A tyrosine on one of the target's strands lay at the centre of the site, with side chains from two binder helices gathered around it. The target was an apoptosis inducing membrane protein from Pseudomonadota, or possibly one domain of it, and the binder was a 76-residue minibinder. Every structure and outcome here was predicted by computation, and binding was never measured.

Target sequence: MAKYITLDTANDGNVHINTDQILYAETASSTAGDIYLSNGTHKLTVTGTGLTSGFAENVNTALVTAAETSWTNAAVAVSKDGGLVFTSIAIGTV

Starting binder: MSDDERLRKRLRRAVRVSKEMSDERLEAWARLVAEKNLRAFPGLSERYRVILADVMEGIANGRGDAVLKKYGAAHD

Co-folded model of the target and the binder:
């Protein structure tokens, strides 16, 4: 059953990421957060502002919510609680 | 690199990430991460399957660093 999280970004629009491909997220700085992918070699780096106020918590909570949802094709919006702004997402290597 | 060594890196990071998490979701998150790592590493040794379970339980209880230290082989 495919489950997604959604990040609402200023430059890239709503970005949907299949939770099967995500291990977990980590806050890197106030302007950067990392979403580590299950393959262990790649990550998605989210550029934004205010990310130290809850990036890892908000993304990781969305992952738990998606896993707990029994609905087909569930898509869970990542909260911007804490004043987070998401600007763009780029793939990188770990 | 072996699945055991790849898991070791992920466990250290998971403990670090857990410190950014509120207590309310920590147990559920730890179980999810354990499941994801078991799926990702089908060649994982029995020793590291035990280590994974113990570290994730430690994370759920706020004791991730202590469990990592207990398994010194997870630190280089």
């Amino acid at each position: 059953m495919a489950k997604y999280i959604t990040l609402d970004t200023a430059n890239d629009g709503n970005v949907h990421i299949n939770t099967d491909q995500i291990l977990y997220a980590e806050t890197a700085s106030s302007t950067a957060g990392d979403i580590y992918l299950s393959n262990g070699t790649h990550k998605l780096t989210v550029t934004g502002t205010g990310l130290t106020s809850g990036f890892a918590e908000n993304v990781n909570t969305a992952l738990v919510t998606a896993a707990e949802t029994s609905w087909t094709n569930a898509a869970v919006a990542v909260s911007k609680d804490g004043g987070l702004v998401f600007t763009s997402i780029a793939i990188g290597t770990v | 690199m072996s699945d055991d060594e790849r898991l070791r890196k992920r466990l250290r990071r998971a403990v670090r990430v857990s410190k950014e998490m509120s207590d309310e979701r920590l147990e559920a998150w730890a179980r999810l991460v354990a499941e994801k790592n078991l799926r990702a590493f089908p060649g994982l040794s029995e020793r590291y399957r035990v280590i994974l379970a113990d570290v994730m339980e430690g994370i759920a209880n706020g004791r991730g660093d202590a469990v990592l230290k207990k398994y010194g082989a997870a630190h280089d």

That tyrosine, Tyr24, was surrounded by Arg10, Arg13, Ala14 and Val17 of the binder's first helix and Trp29 and Val33 of its second. The first helix also made polar contacts with target Glu26 and Thr27, while the connecting loop and second helix lay against the target helix bearing Glu57, Asn60 and Val64. Each step altered the best design so far, called the reference, and was compared with it.

The first step, L32F in the second helix, ranked far worse. Leu32 had rested against Leu63, Val64 and Ala67 of the target helix. Phenylalanine lost Val64, and nearby binder Lys36 gave up its packing against target Ile22 while gaining a hydrogen bond to the Asp20 backbone. The broad, rigid ring probably fitted this hydrophobic patch less well than leucine.

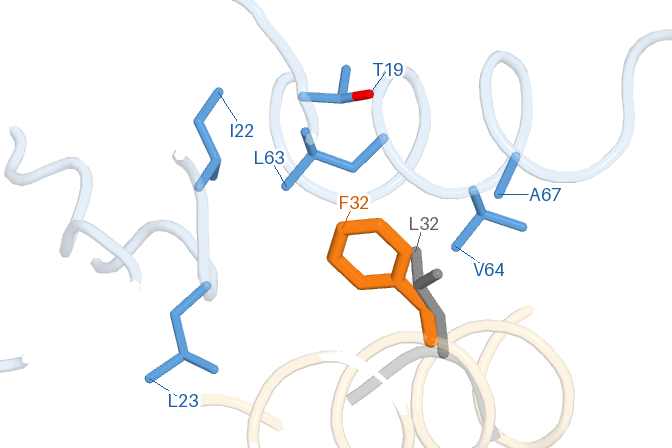
L32F is shown with the old side chain in gray, the new one in orange and target residues, including Leu63, Val64 and Ala67, in blue. Only one of the repeated predictions is pictured each time, with dashes for its possible hydrogen bonds; some don't hold up in repeat predictions, and the text doesn't count them.

R10Y and R39H together ranked better, and both entered the reference. In the first helix, Arg10 had touched target Leu23 and hydrogen-bonded to the Ser38 backbone. Tyrosine kept Leu23 and the main-chain bond to Tyr24, added packing against Tyr24, Tyr36 and Gly40, and bonded to the Gly40 backbone instead. Binder Ala14 gained a backbone bond to Tyr24, and Ala40 and Phe41 reached the target. Position 39 made no lasting contact in either form, so the tyrosine seemed the likelier cause, though the pair was not separated.

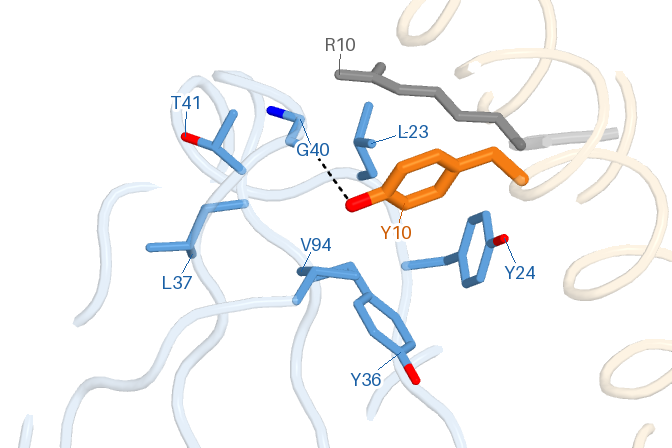
R10Y is shown among target residues including Leu23, Tyr24, Tyr36 and Gly40.

With E20Q, at the end of the first helix, the design ranked far worse. Glu20 had hydrogen-bonded to the side chain of target Thr27 and leaned on Ala56. Glutamine touched both but bonded to the Thr27 backbone, and binder Tyr10 lost its hydrogen bonds and its contact with Tyr36. A carboxylate may have been the better partner for the threonine hydroxyl, helping to position the whole helix.

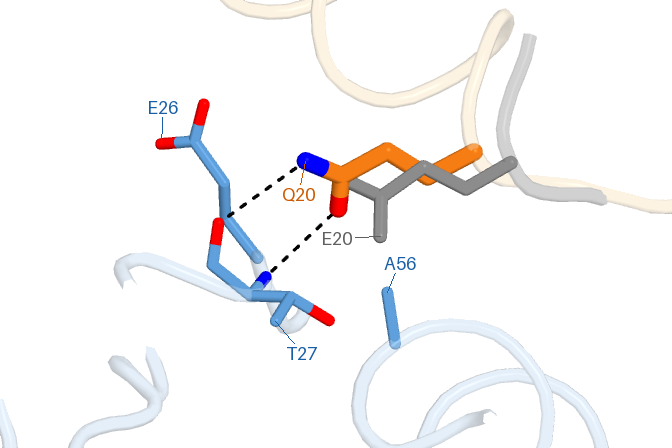
E20Q is shown beside target Glu26, Thr27 and Ala56.

A14I, midway along the first helix, also ranked far worse. Alanine had sat close enough to target Tyr24 for its backbone to form a hydrogen bond. Isoleucine still touched the tyrosine but lost that bond, and binder Tyr10 let go of Leu23 and Tyr36 and lost its own bond to Tyr24. The branched side chain probably propped the helix away from the strand.

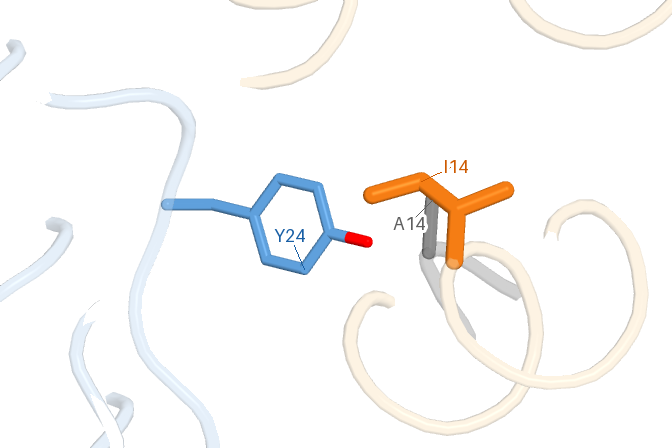
A14I is shown against target Tyr24.

The next step paired E20T with R25E and ranked far worse. The short Thr20 left target Thr27 and Ala56 for Glu57. In the reference, Arg25 of the second helix had touched Val64, hydrogen-bonded to Thr65 and formed a salt bridge with Glu68. Glutamate, whose charge would repel Glu68, bonded to Thr61 instead. Binder Tyr10 also lost Tyr36 and Gly40. Either substitution could have been responsible.

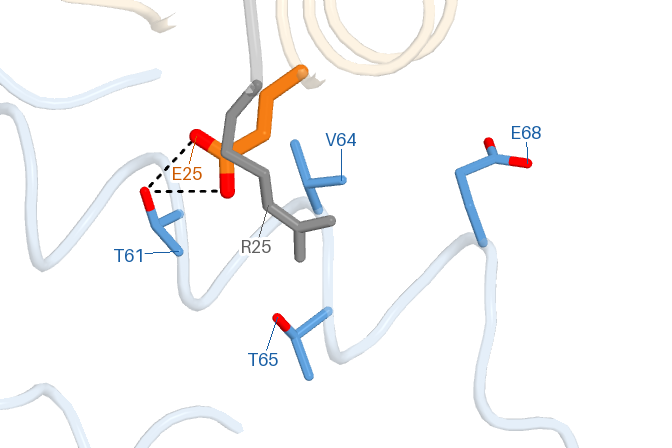
R25E is shown with target Thr61, Val64, Thr65 and Glu68.

Combining R16F and M21R gave a design that ranked far worse. Arg16 in the first helix had formed a salt bridge with target Glu26, and Met21 in the loop had lain against Asn60. The variant could not be placed reliably on the target, so its contacts were unknown. Removing a charge pair and adding a charge at a packing position were both plausible costs.

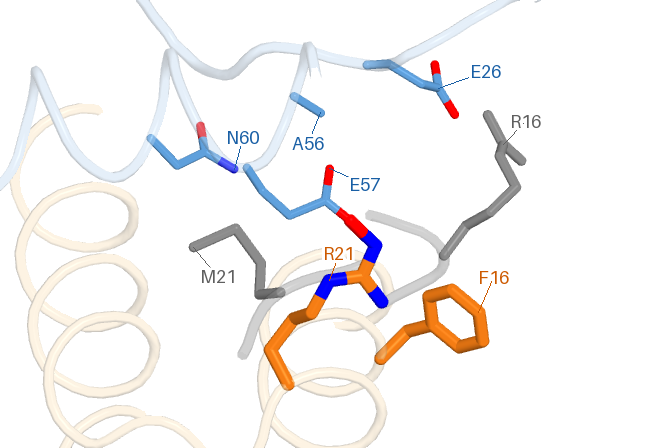
M21R and R16F are shown with target Glu26, Ala56, Glu57 and Asn60.

W29L with K36W, both in the second helix, ranked far worse. Trp29 had spanned target Tyr24, Asn60 and Val64, hydrogen-bonding to Asn60, while Lys36 had bonded to the backbones of Thr19 and Ile22. Again the prediction settled on no trustworthy arrangement. Leucine lacks the reach and hydrogen-bond donor of an indole, and tryptophan cannot mimic lysine's flexible amine, but their effects could not be told apart.

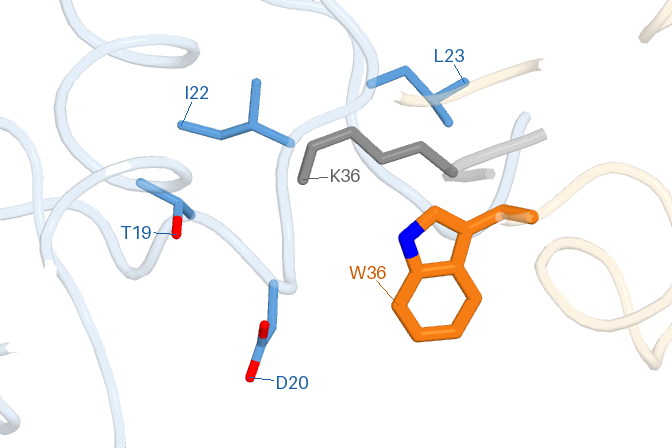
K36W is shown near target Thr19, Asp20, Ile22 and Leu23, with the variant laid onto the earlier design's pose.

The step that joined R25T to L32H ranked far worse. Thr25 exchanged arginine's contacts with target Val64, Thr65 and Glu68 for a hydrogen bond to Glu57. His32 kept Leu63 and Val64 but lost Ala67, and binder Lys36 came away from Ile22. The missing salt bridge, the polar ring on a hydrophobic patch, or both may have mattered.

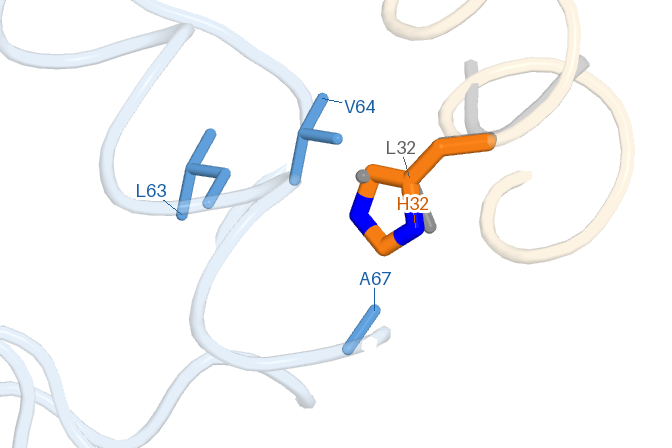
L32H is shown facing target Leu63, Val64 and Ala67.

On its own, Y10T ranked far worse. Threonine hydrogen-bonded to target Tyr24 through both backbone and side chain, but the ring's packing against Leu23, Tyr24, Tyr36 and Gly40 vanished, as did the bond to Gly40. Binder Ala14 lost its bond to Tyr24 too. A new hydrogen bond apparently could not replace the surface that tyrosine had covered.

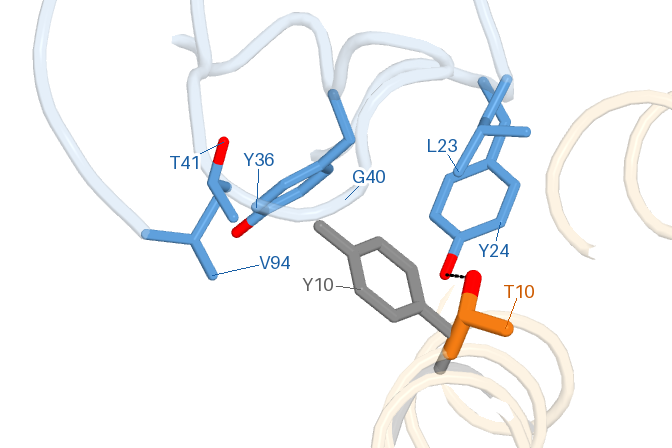
Y10T is shown among target residues including Leu23, Tyr24, Tyr36 and Gly40.

A73L, in a loop near the binder's C-terminus, ranked better and was carried forward. Neither alanine nor leucine held a consistent contact with the target there. The only interface change was that binder Ala40 now touched target Leu23, so the contacts did not really explain the gain.

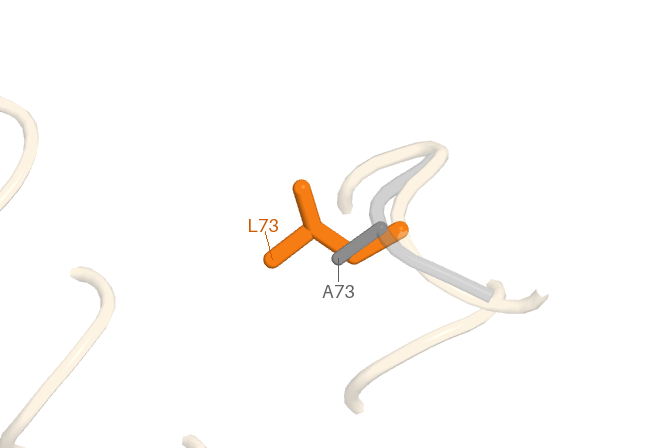
A73L is shown with no target residue close enough to be drawn.

Against this new reference, R13V in the first helix ranked worse. Valine touched target Tyr24 and Tyr36, as arginine had, but binder Tyr10 lost its packing against Tyr24 and Ala40 lost Leu23. Arginine's long aliphatic stem can lie across aromatic rings, and the short, beta-branched valine may have covered them less fully.

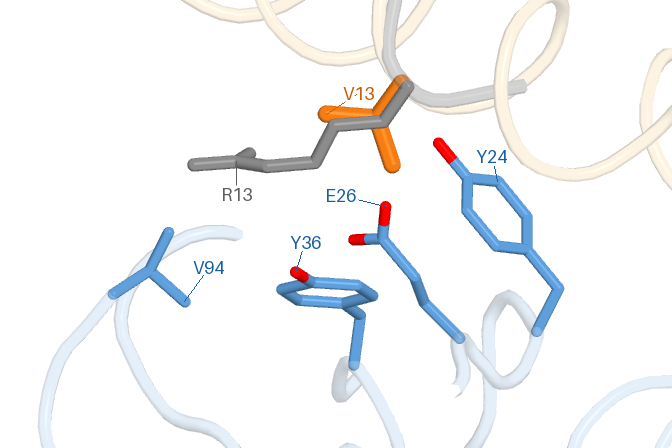
R13V is shown with target Tyr24, Glu26, Tyr36 and Val94.

The substitution F41T, in the loop after the second helix, ranked far worse. Phe41 had lain against target Gly40, whereas threonine made no persistent contact. Binder Ala14 also lost its bond to Tyr24, and Ala40 slipped off Leu23. Glycine leaves its backbone open to a flat ring, which probably suited phenylalanine, though the ring may also have supported the binder's own fold.

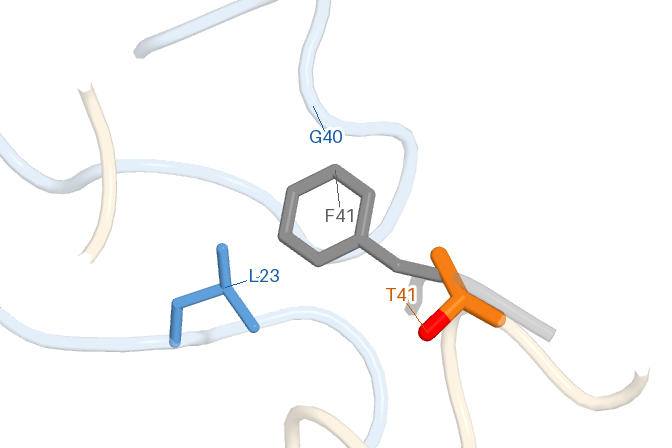
F41T is shown near target Leu23 and Gly40.

When R6H and E20P were made together in the first helix, the design ranked far worse. Arg6 had only grazed target Asn39 and Thr41, and histidine gained a hydrogen bond to the Gly40 backbone. Proline, however, lost Thr27 and Ala56 and merely brushed Glu57, while binder Ser22 lost its bonds to that glutamate. Proline lacks a backbone NH and may have distorted the helix end, although this step did not isolate it.

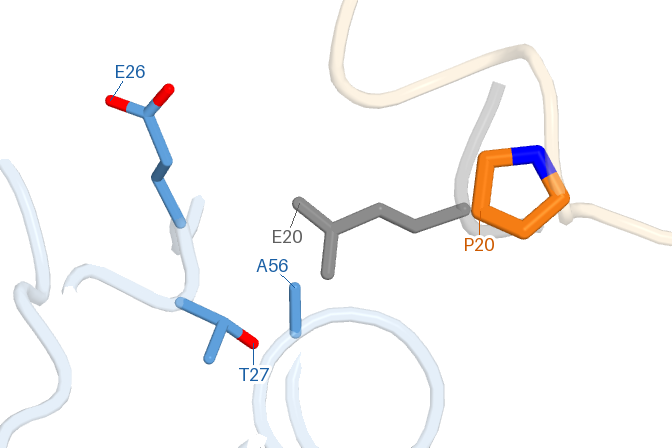
E20P is shown beside target Glu26, Thr27 and Ala56.

N37L, in the second helix, ranked better and joined the reference. Asparagine had scarcely reached target Leu23, whereas leucine settled against it. Binder Ala40 lost Leu23 and Ser38, but Arg6 gained hydrogen bonds to the backbones of target Asn39 and Gly40. A hydrocarbon side chain was probably a better neighbour for Leu23 than a polar amide, which is costly to remove from water.

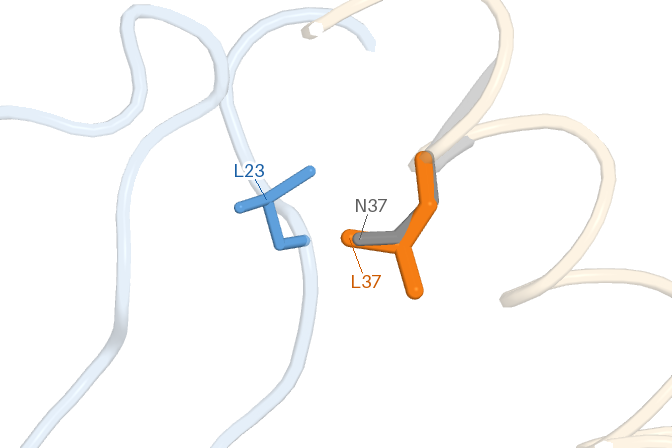
N37L is shown next to target Leu23.

R13L ranked about the same, so the reference kept arginine. Leucine preserved the contacts with target Tyr24 and Tyr36. Among the shifts elsewhere, binder Val17 gained Ala25, Arg6 lost its bond to Gly40, and Tyr10 lost its packing against Tyr24. Read alongside the valine result, this suggested that reach or helix preference mattered more than charge at position 13.

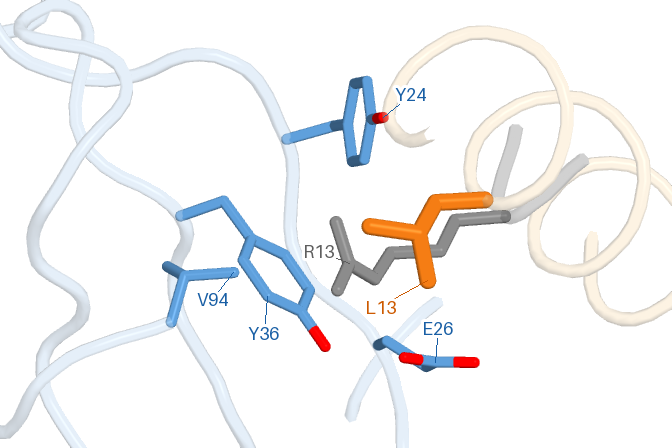
R13L is shown with target Tyr24, Glu26, Tyr36 and Val94.

L32F, repeated on the updated reference, ranked worse. Phenylalanine retained only target Leu63, losing Val64 and Ala67. Binder Lys36 again moved from Ile22 toward Asp20, this time forming a salt bridge, and Arg13 formed another with Glu26, while Ala14 lost its bond to Tyr24. The added charge pairs apparently did not offset the poorer fit. Every variant with a ring at position 32 had disturbed Lys36, one helical turn away.

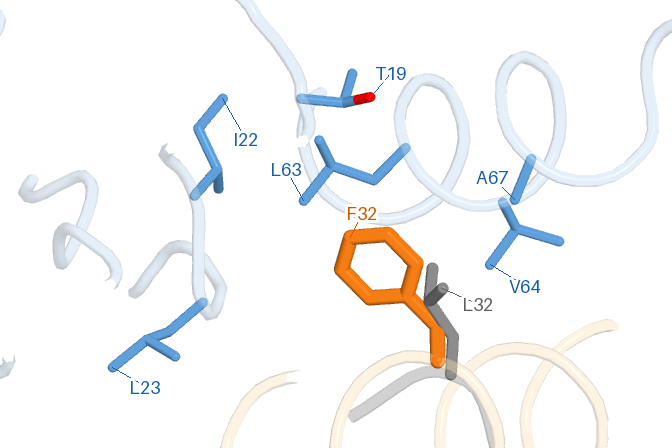
L32F is shown with target residues including Ile22, Leu63, Val64 and Ala67.

The best design overall carried R10Y, N37L, R39H and A73L. It ranked far better than the starting binder, and its interface was predicted with confidence.

Final binder: MSDDERLRKYLRRAVRVSKEMSDERLEAWARLVAEKLLHAFPGLSERYRVILADVMEGIANGRGDAVLKKYGLAHD

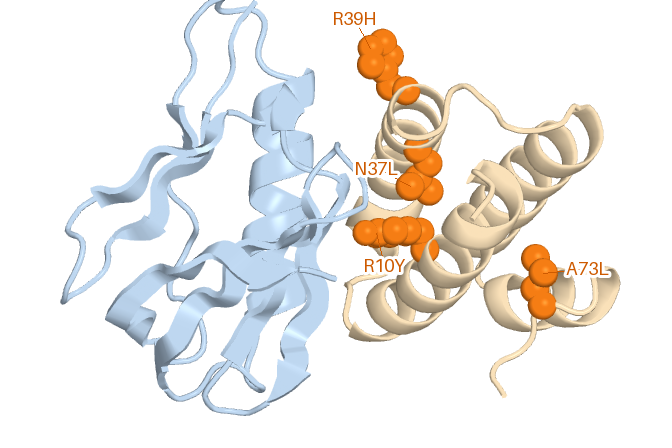
The whole final complex is shown with the target in pale blue, the binder in pale orange and the side chains that differ from the start as orange spheres.

The predictions favored a binder that enclosed target Tyr24 and covered the surface beside it. On the binder, that meant tyrosine at 10, a small alanine at 14, arginine or leucine at 13, leucine at 37 against target Leu23, and phenylalanine at 41 over target Gly40. They also favored leucine at 32 against the target helix and glutamate at 20 for target Thr27. Binder Leu73 was favored for reasons the contacts left open.

Binder Trp29 bridged strand and helix, Arg16 paired with target Glu26, Lys36 bonded to the target backbone, and Met21 and Arg25 lay along the target helix, but these were changed only in pairs, so their individual worth was less certain. Binder Val17, Ser22 and Val33 made contacts that went untested. The predictions disfavored bulk at 14, rings at 32, short beta-branched residues at 10, 13 and 41, and every design that replaced Glu20, even with glutamine.